# Designing a minibinder against an HD domain-containing protein

A tryptophan sits on a helical face of the target, an HD domain-containing protein from Alphaproteobacteria, amid acidic and small nonpolar residues. A 70-residue minibinder is modelled against this face. Every structure here is computed, and every verdict on binding comes from a predicted rating of the interface, with nothing measured.

Target sequence: MLTDRFDEALAYASRLHRAQVRKGTSIPYVSHLMSVCALVLEHGGTEDQAIAALLHDAAEDQGGAQTLAEIEGRFGKAVAAIVADCTDSWVEPKPPWRARKEAYLAALPHKPPASLLVSLADKTHNARAILADYRTIGPAIWDRFTGGRDGTLWYYGALRDVFGVACPGPLAAELGRTIGALGSSFATADLPHEKGEAIAKGRMAPEHDHLNALLEDE

Starting binder: MTEEEKRELLGLIAFARSAGFYKKLYKEGKISKEEYIEALKRIIKAFKMGGYKFFQNRTEEELLEIAKKL

Predicted starting complex, target first:
């Protein structure tokens, strides 16, 4: 059940992102925040996770460490921890796009479950927005993404594979279907999952030949 | 599967996807061999810093050879 804390978070997110729009559009950024929040709630998220969803870009986009401290003071440590986990970069200027996404992917398996749901909702909404825009303006959409078509599809394909194992369920499946609809599909996580599990349990030596065979069998 | 084993699996999945992506770009002529090797070194560094056991006892040179086969 949501309380007055949620009402405060909604108003705070709206004020904080008031001048911000979705990249390449005139759509108010709060549209994204509300959509991510809705996905979190629809998939069993707590009030803390819903508040964190509303605020997940606040530190990255609107004030860094100072904004994170304000979020902690207003909404508590649990919310602030999730927001921190959702922040790619704490510095300006940001590192190059590919380096940031590589670092994000390397860190993703260590995220607590509370942060993973919010992150999955965020990436699912972003993927749905990309698909919708692609259906409207076609390949021109890739001009809006620093990584281009290849980089964007790589990044979201990797996210699908990781989330499919980390957070199995309807939301991860939605992400996978959305990426599939963009007309680019990497091999599912099933092959790396099975061989990775054997390596993790010590049943197979992680030799380059074994790993190579895993990825090329399909 | 334990939490530790799950985390290791997820790390290997993410690494393999990243290594495979750069191999594809290299094979398609979109990046040079030098750019490909530098990208592999960058992701190896990221995953070593992540503390995954697969990476913990392997040298960069060993991991480069593994990554090139992905």
């Amino acid at each position: 059940m949501l309380t007055d804390r949620f009402d405060e978070a909604l108003a705070y997110a709206s004020r904080l992102h008031r001048a911000q729009v979705r990249k390449g559009t005139s759509i108010p950024y709060v549209s994204h925040l509300m959509s991510v929040c809705a996905l979190v709630l629809e998939h069993g998220g707590t009030e803390d996770q819903a508040i964190a969803a509303l605020l997940h870009d606040a530190a990255e986009d609107q004030g860094g460490a100072q904004t994170l401290a304000e979020i902690e003071g207003r909404f508590g440590k649990a919310v602030a921890a999730i927001v921190a986990d959702c922040t790619d970069s704490w510095v300006e200027p940001k590192p190059p796009w590919r380096a940031r996404k590589e670092a994000y992917l390397a860190a993703l398996p260590h995220k607590p479950p509370a942060s993973l749901l919010v992150s999955l909702a965020d990436k699912t909404h972003n993927a749905r927005a990309i698909l919708a825009d692609y259906r409207t303006i076609g390949p021109a959409i890739w001009d809006r993404f620093t990584g281009g078509r290849d980089g964007t599809l790589w990044y979201y394909g990797a996210l699908r594979d990781v989330f499919g194992v980390a957070c199995p369920g309807p939301l991860a499946a939605e992400l996978g279907r959305t990426i599939g609809a963009l007309g680019s599909s990497f091999a599912t996580a099933d092959l790396p999952h099975e061989k990775g599990e054997a390596i993790a349990k010590g049943r197979m030596a992680p030799e380059h030949d074994h790993l190579n065979a895993l990825l090329e069998d399909e | 599967m334990t939490e530790e084993e799950k985390r290791e699996l997820l790390g290997l999945i993410a690494f393999a996807r990243s290594a495979g992506f750069y191999k594809k770009l290299y094979k398609e002529g979109k990046i040079s061999k030098e750019e490909y090797i530098e990208a592999l070194k960058r992701i190896i560094k990221a995953f070593k810093m992540g503390g995954y056991k697969f990476f913990q006892n392997r040298t960069e040179e060993e991991l480069l050879e593994i990554a090139k086969k992905l």

The binder's first helix runs past target residues P109, V165, D161 and W154, while its second helix and the following loop meet E102, A106 and H110. Each variant is built on and compared with the current lead, initially the starting binder. All substitutions are in the binder.

## 1. R42Y

R42, in helix 2, packs against target A99 and E102 and forms a salt bridge with E102. Can tyrosine take its place?

Prediction: The variant ranks far worse, and the model cannot place it reliably. Tyrosine has no positive charge to offer E102, which probably matters.

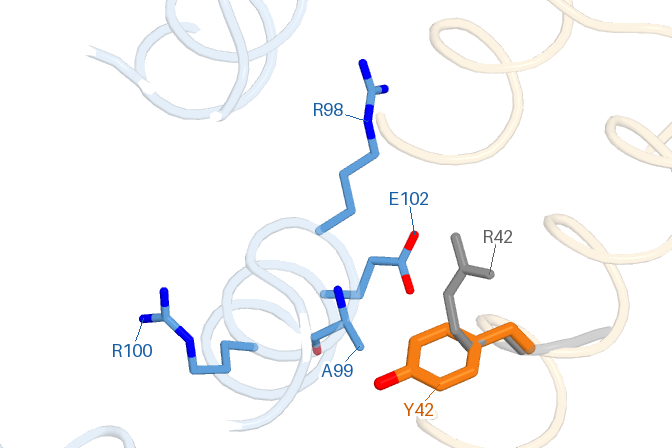
R42Y overlaid on the earlier pose near target R98, A99, R100 and E102, with the old side chain gray, the new one orange and target residues blue. In every panel, a dashed line is a polar contact in that particular model; some don't hold up in repeat predictions, and the text doesn't count them.

## 2. R7H

R7, early in helix 1, lies against target P109 and H110 and hydrogen-bonds to H110. What does histidine do here?

Prediction: It is predicted to weaken binding greatly, leaving no dependable pose. The shorter ring may lack arginine's reach across this patch.

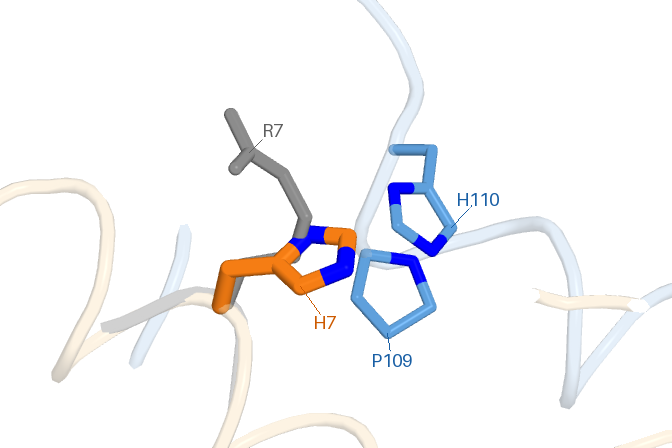
R7H overlaid on the earlier pose beside target P109 and H110.

## 3. G20R

G20, in helix 1, has no consistent contact with the target. Does arginine make a difference?

Prediction: G20R is predicted to strengthen binding greatly and becomes the current lead. R20 finds no consistent partner either, while binder R7 loses its hydrogen bond and I13 leaves target D161. Contacts do not explain the gain, though replacing flexible glycine may steady the helix.

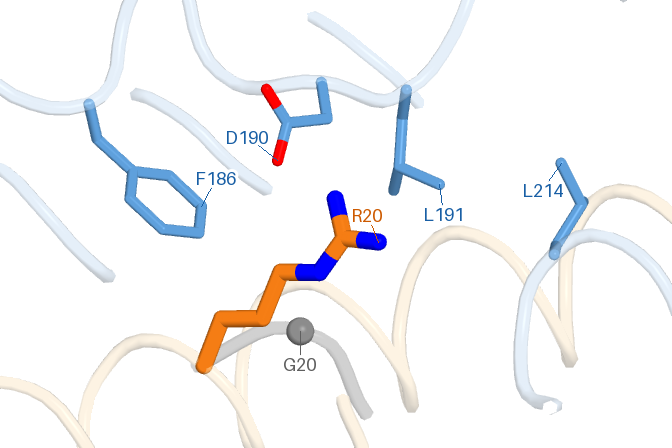
G20R with target F186, D190, L191 and L214.

## 4. S18A

S18, in helix 1, packs against target W154 and hydrogen-bonds to it. What happens without its hydroxyl?

Prediction: The substitution is predicted to be tolerated, with no real gain, so serine stays. Alanine still rests on W154, suggesting that the hydrogen bond is dispensable.

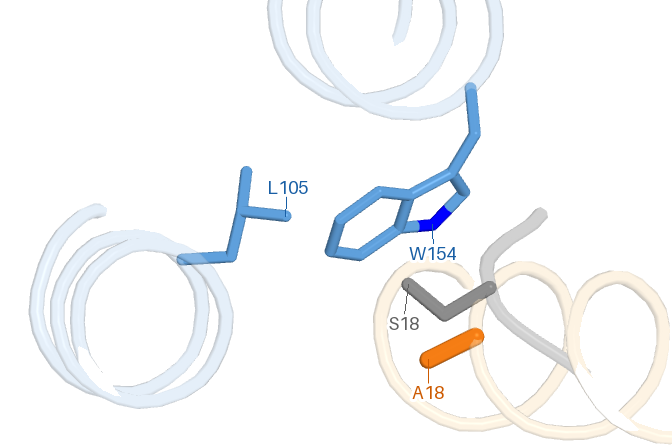
S18A beside target L105 and W154.

## 5. S18Q

How does glutamine, longer but still polar, fare in place of the same serine against target W154?

Prediction: It is predicted to be very damaging, and no credible pose emerges. Since alanine fits, the likely problem is too little room beside the tryptophan.

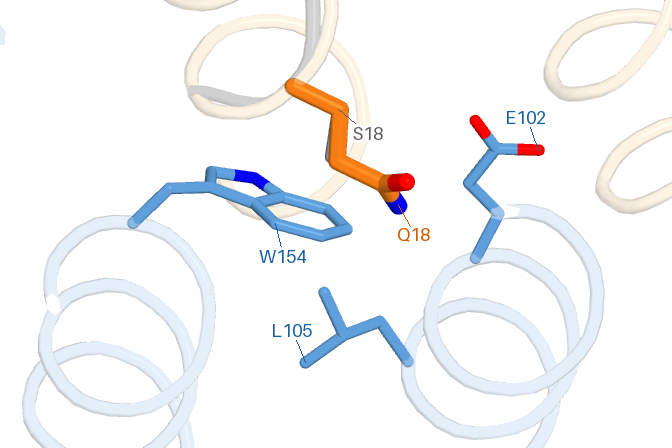
S18Q overlaid on the earlier pose near target E102, L105 and W154.

## 6. L9Q/R20M/F47L

In helix 1, L9 touches target G196 and R20 has no regular partner. In helix 2, F47 covers target A106. What follows from changing all three?

Prediction: The variant ranks far worse and has no reliable placement. It makes a nonpolar contact polar, removes a charge and drops an aromatic ring, so no single substitution can be blamed.

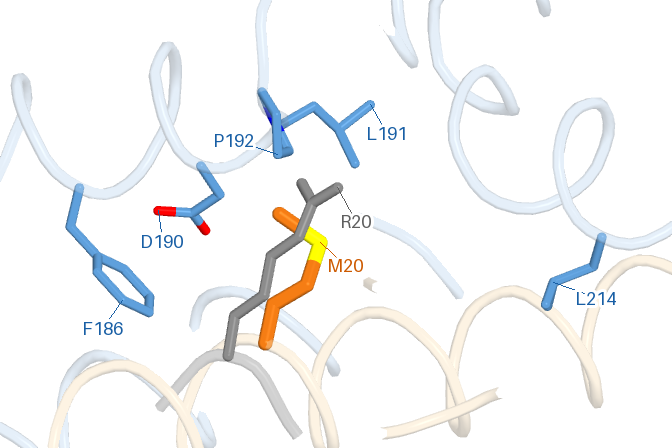
R20M with target F186, D190, L191, P192 and L214.

## 7. Y52W

Y52, in the loop after helix 2, packs against target A106, P109 and H110 and hydrogen-bonds to the A106 backbone. Does tryptophan suit this spot?

Prediction: Y52W is predicted to impair binding severely, and the pose becomes uncertain. Tryptophan is bulkier and lacks the hydroxyl, so it probably cannot reproduce tyrosine's fit.

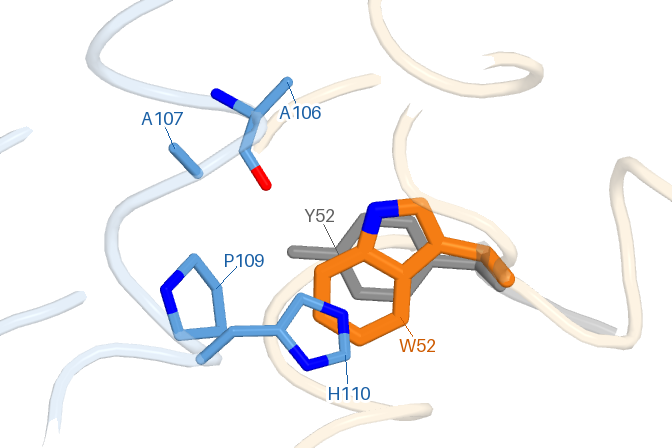
Y52W overlaid on the earlier pose near target A106, A107, P109 and H110.

## 8. F21L

F21, in helix 1, lies across target D150, G151 and W154. Can leucine do the same job?

Prediction: The substitution is predicted to be very harmful. Leucine keeps W154 but loses D150 and G151. Glycine leaves a flat stretch of target helix exposed, which a broad ring likely covers better.

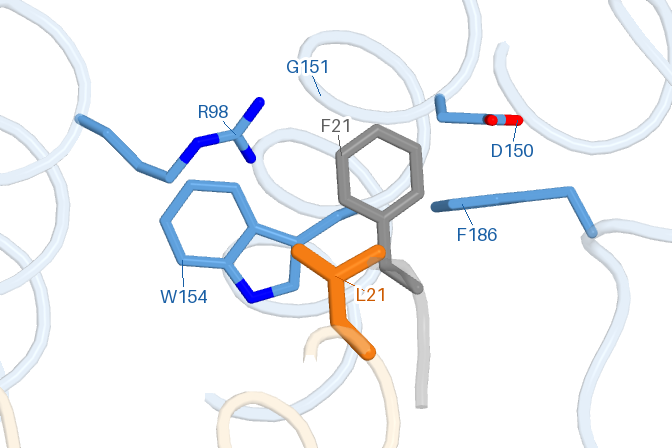
F21L with target R98, D150, G151, W154 and F186.

## 9. S18T

S18 still packs on and hydrogen-bonds to target W154. What does threonine's extra methyl group do?

Prediction: S18T ranks better and becomes the current lead. Both interactions persist, the pose shifts, and binder K6 gains contact with target A166. The methyl may fill a space too tight for glutamine.

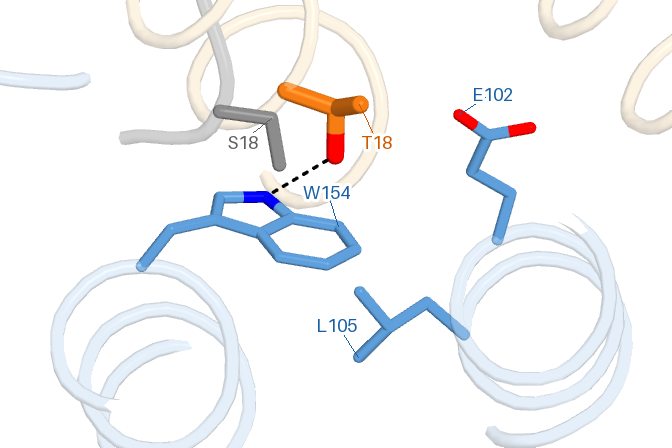
S18T beside target E102, L105 and W154.

## 10. K6A/A14K/R20H

All three positions lie in helix 1. K6 packs against target V165 and A166 and hydrogen-bonds to the V165 backbone. A14 grazes target L105 and V162, and R20 now hydrogen-bonds to the target's L215 backbone. How does the combination fare?

Prediction: It is predicted to weaken binding sharply, with no trustworthy pose. Lysine at 14 could crowd a nonpolar patch, but the lost interactions at 6 and 20 could equally be responsible.

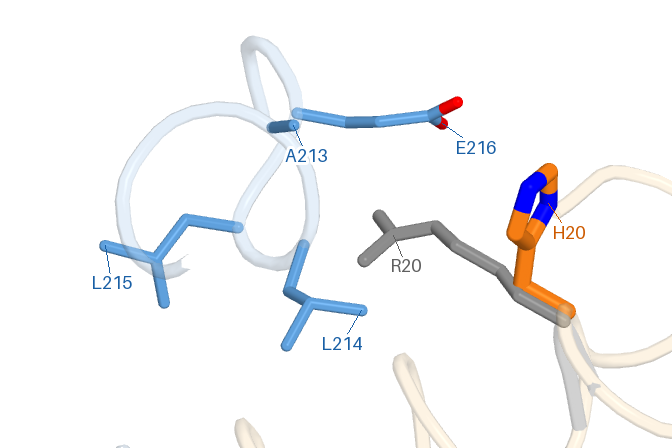
R20H overlaid on the earlier pose near target A213, L214, L215 and E216.

## 11. G11Q

G11, in helix 1, only brushes target P109. What does a glutamine side chain bring?

Prediction: The variant ranks far worse. Q11 packs on P109 and hydrogen-bonds to target H110 and the A106 backbone, but the pose moves. Binder K6 loses A166, R7 loses H110, and R20 loses its bond to L215. The new contacts seem to come at the expense of the overall fit.

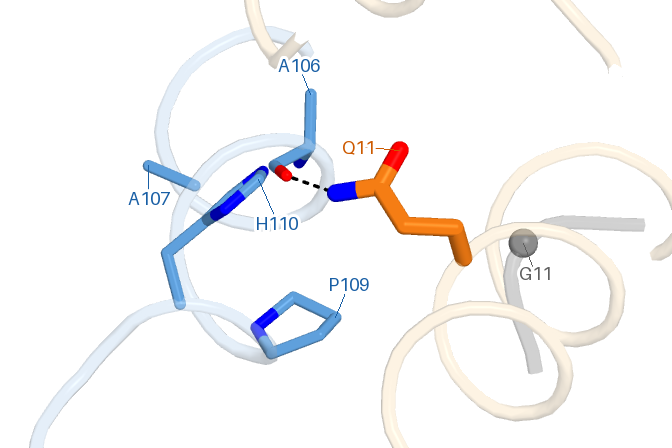
G11Q with target A106, A107, P109 and H110.

## 12. K6V/I43Y/L70H

K6 engages target V165 and A166, I43 in helix 2 packs against target E102, and the terminal L70 has no lasting contact. What do these substitutions do together?

Prediction: They are predicted to be highly damaging, and the model settles on no clear pose. Valine cannot make lysine's side-chain hydrogen bond, and tyrosine may crowd E102, but neither effect is isolated.

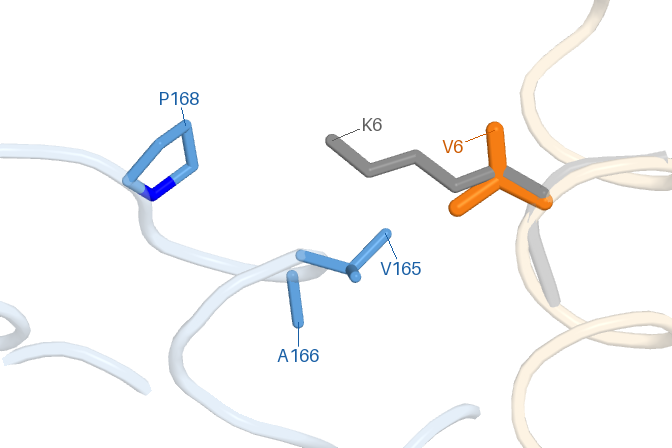
K6V overlaid on the earlier pose near target V165, A166 and P168.

## 13. I43M

I43 rests against target E102. Can methionine, similarly nonpolar, stand in?

Prediction: I43M is predicted to impair binding markedly. Methionine only skims E102, although binder L70 picks up target N212. Isoleucine's branched shape probably packs more firmly here than a flexible chain.

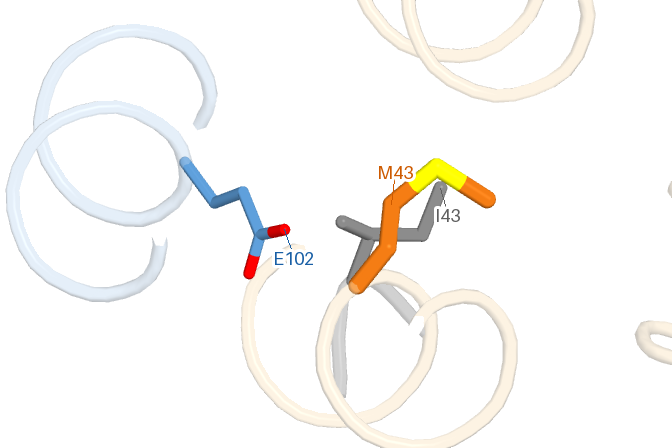
I43M beside target E102, with the old binder overlaid on the new pose.

## 14. K69R

K69, in helix 4, makes glancing contact with target E216. Does a different positive side chain matter?

Prediction: The swap is predicted to be harmless but no improvement, and lysine stays. R69 has no stable partner, the pose shifts, and binder R20 loses its bond to L215. This position appears peripheral.

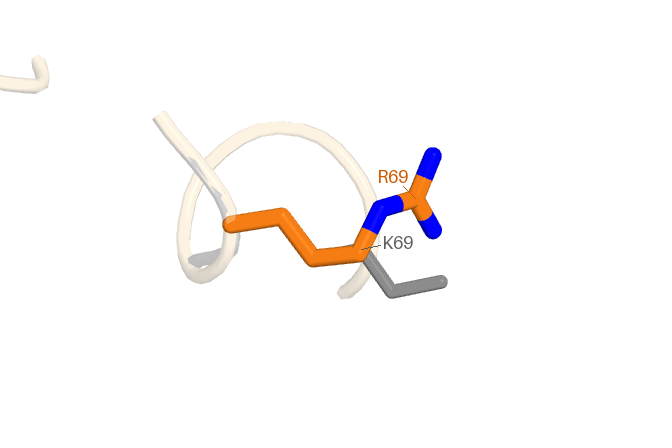
K69R, with the old binder overlaid on the new pose and no target residue close enough to draw.

## 15. K24M

K24, in helix 1, sits just within reach of target D190. What happens when uncharged methionine replaces it?

Prediction: K24M is predicted to be advantageous and becomes the current lead. M24 has no regular contact, but the pose shifts so that binder L9 and L12 meet target L215, and A16 meets L211. R20 loses its bond to L215 and Y52 its packing on A106. The benefit may be indirect, through the added nonpolar packing.

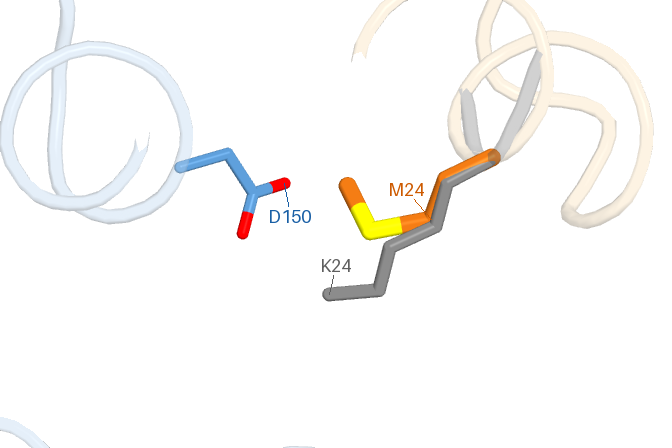
K24M near target D150, with the old binder overlaid on the new pose.

## 16. L10A

L10, in helix 1, nestles among target P109, V162, V165 and A166. How does the much smaller alanine fare?

Prediction: It ranks about the same, so the current lead stands. A10 keeps P109 and V165. Binder K6 loses A166 and its hydrogen bond, and L25 leaves target D150, but L9 gains V165 and Y52 regains A106, perhaps compensating.

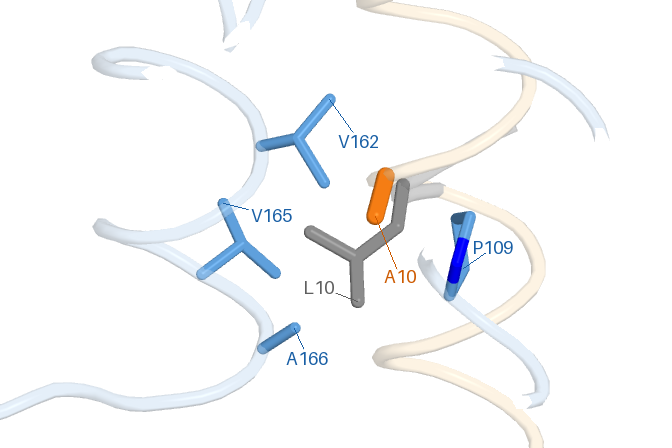
L10A among target P109, V162, V165 and A166.

## 17. L10A/G11A/I13L

Along helix 1, L10 occupies that same patch, G11 brushes target P109, and I13 packs against target D161, H208 and L211. What is their joint effect?

Prediction: The variant is predicted to improve binding and becomes the current lead. A10 touches P109, V162 and V165, A11 still only brushes P109, and L13 keeps D161 and L211. Binder R17 gains a hydrogen bond to the target's G157 backbone, R42 regains A99, and L9 trades L215 for V165, while K6 loses A166 and its hydrogen bond.

L10A alone makes little difference, so the gain probably involves the other substitutions or their combination. Alanine and leucine favor helices more than glycine and isoleucine do, which may contribute.

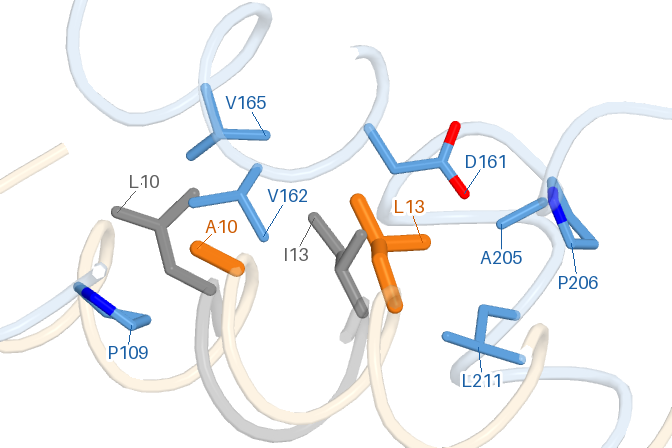
I13L and L10A with target P109, D161, V162, V165, A205, P206 and L211.

## 18. K30Q

K30, in the loop after helix 1, forms a salt bridge with target D150. What does neutral glutamine change?

Prediction: K30Q is predicted to leave binding essentially unchanged and is not kept. Q30 only grazes target D150 and K195, while binder L9 regains L215 and R17 adds W154 and a hydrogen bond to the I199 backbone. The salt bridge seems expendable, or these gains offset it.

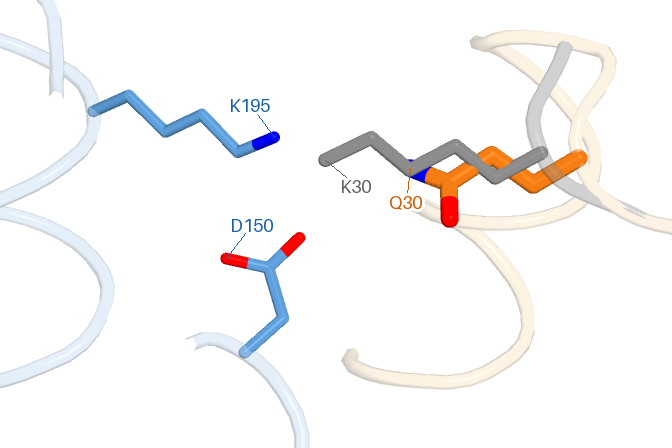
K30Q near target D150 and K195.

## What this target wants from a binder

The best design carries L10A/G11A/I13L/S18T/G20R/K24M. It ranks far better than the start, and its modelled interface is confident.

Final binder: MTEEEKRELAALLAFARTARFYKMLYKEGKISKEEYIEALKRIIKAFKMGGYKFFQNRTEEELLEIAKKL

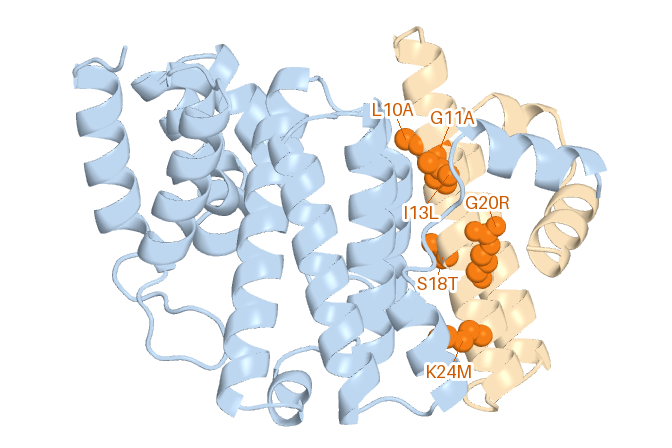
The final complex, with the target pale blue, the binder pale orange and side chains that differ from the start as orange spheres.

Around target W154, the predictions favor an aromatic ring at binder position 21 and a small residue at 18, preferably threonine. At target E102 they favor positively charged R42 and branched I43, with Y22 adding a hydrogen bond. At target P109 and H110 they favor long R7 and the ring and hydroxyl of Y52. Binder R17 pairs with target D161 and F47 covers A106, though neither is tested alone.

Nonpolar residues at binder positions 9, 10, 12, 13 and 16 line the target's V162, V165, L211 and L215, and alanine suffices at 10. Arginine at 20 and methionine at 24 are predicted to be helpful without lasting contacts of their own, while positions 30 and 69 accept the substitutions tried.

The predictions argue against long side chains like glutamine at 11 or 18, against losing the charge at 42, and against seemingly conservative swaps at 7, 21, 43 and 52. On this face, they reward a close fit more reliably than extra hydrogen bonds.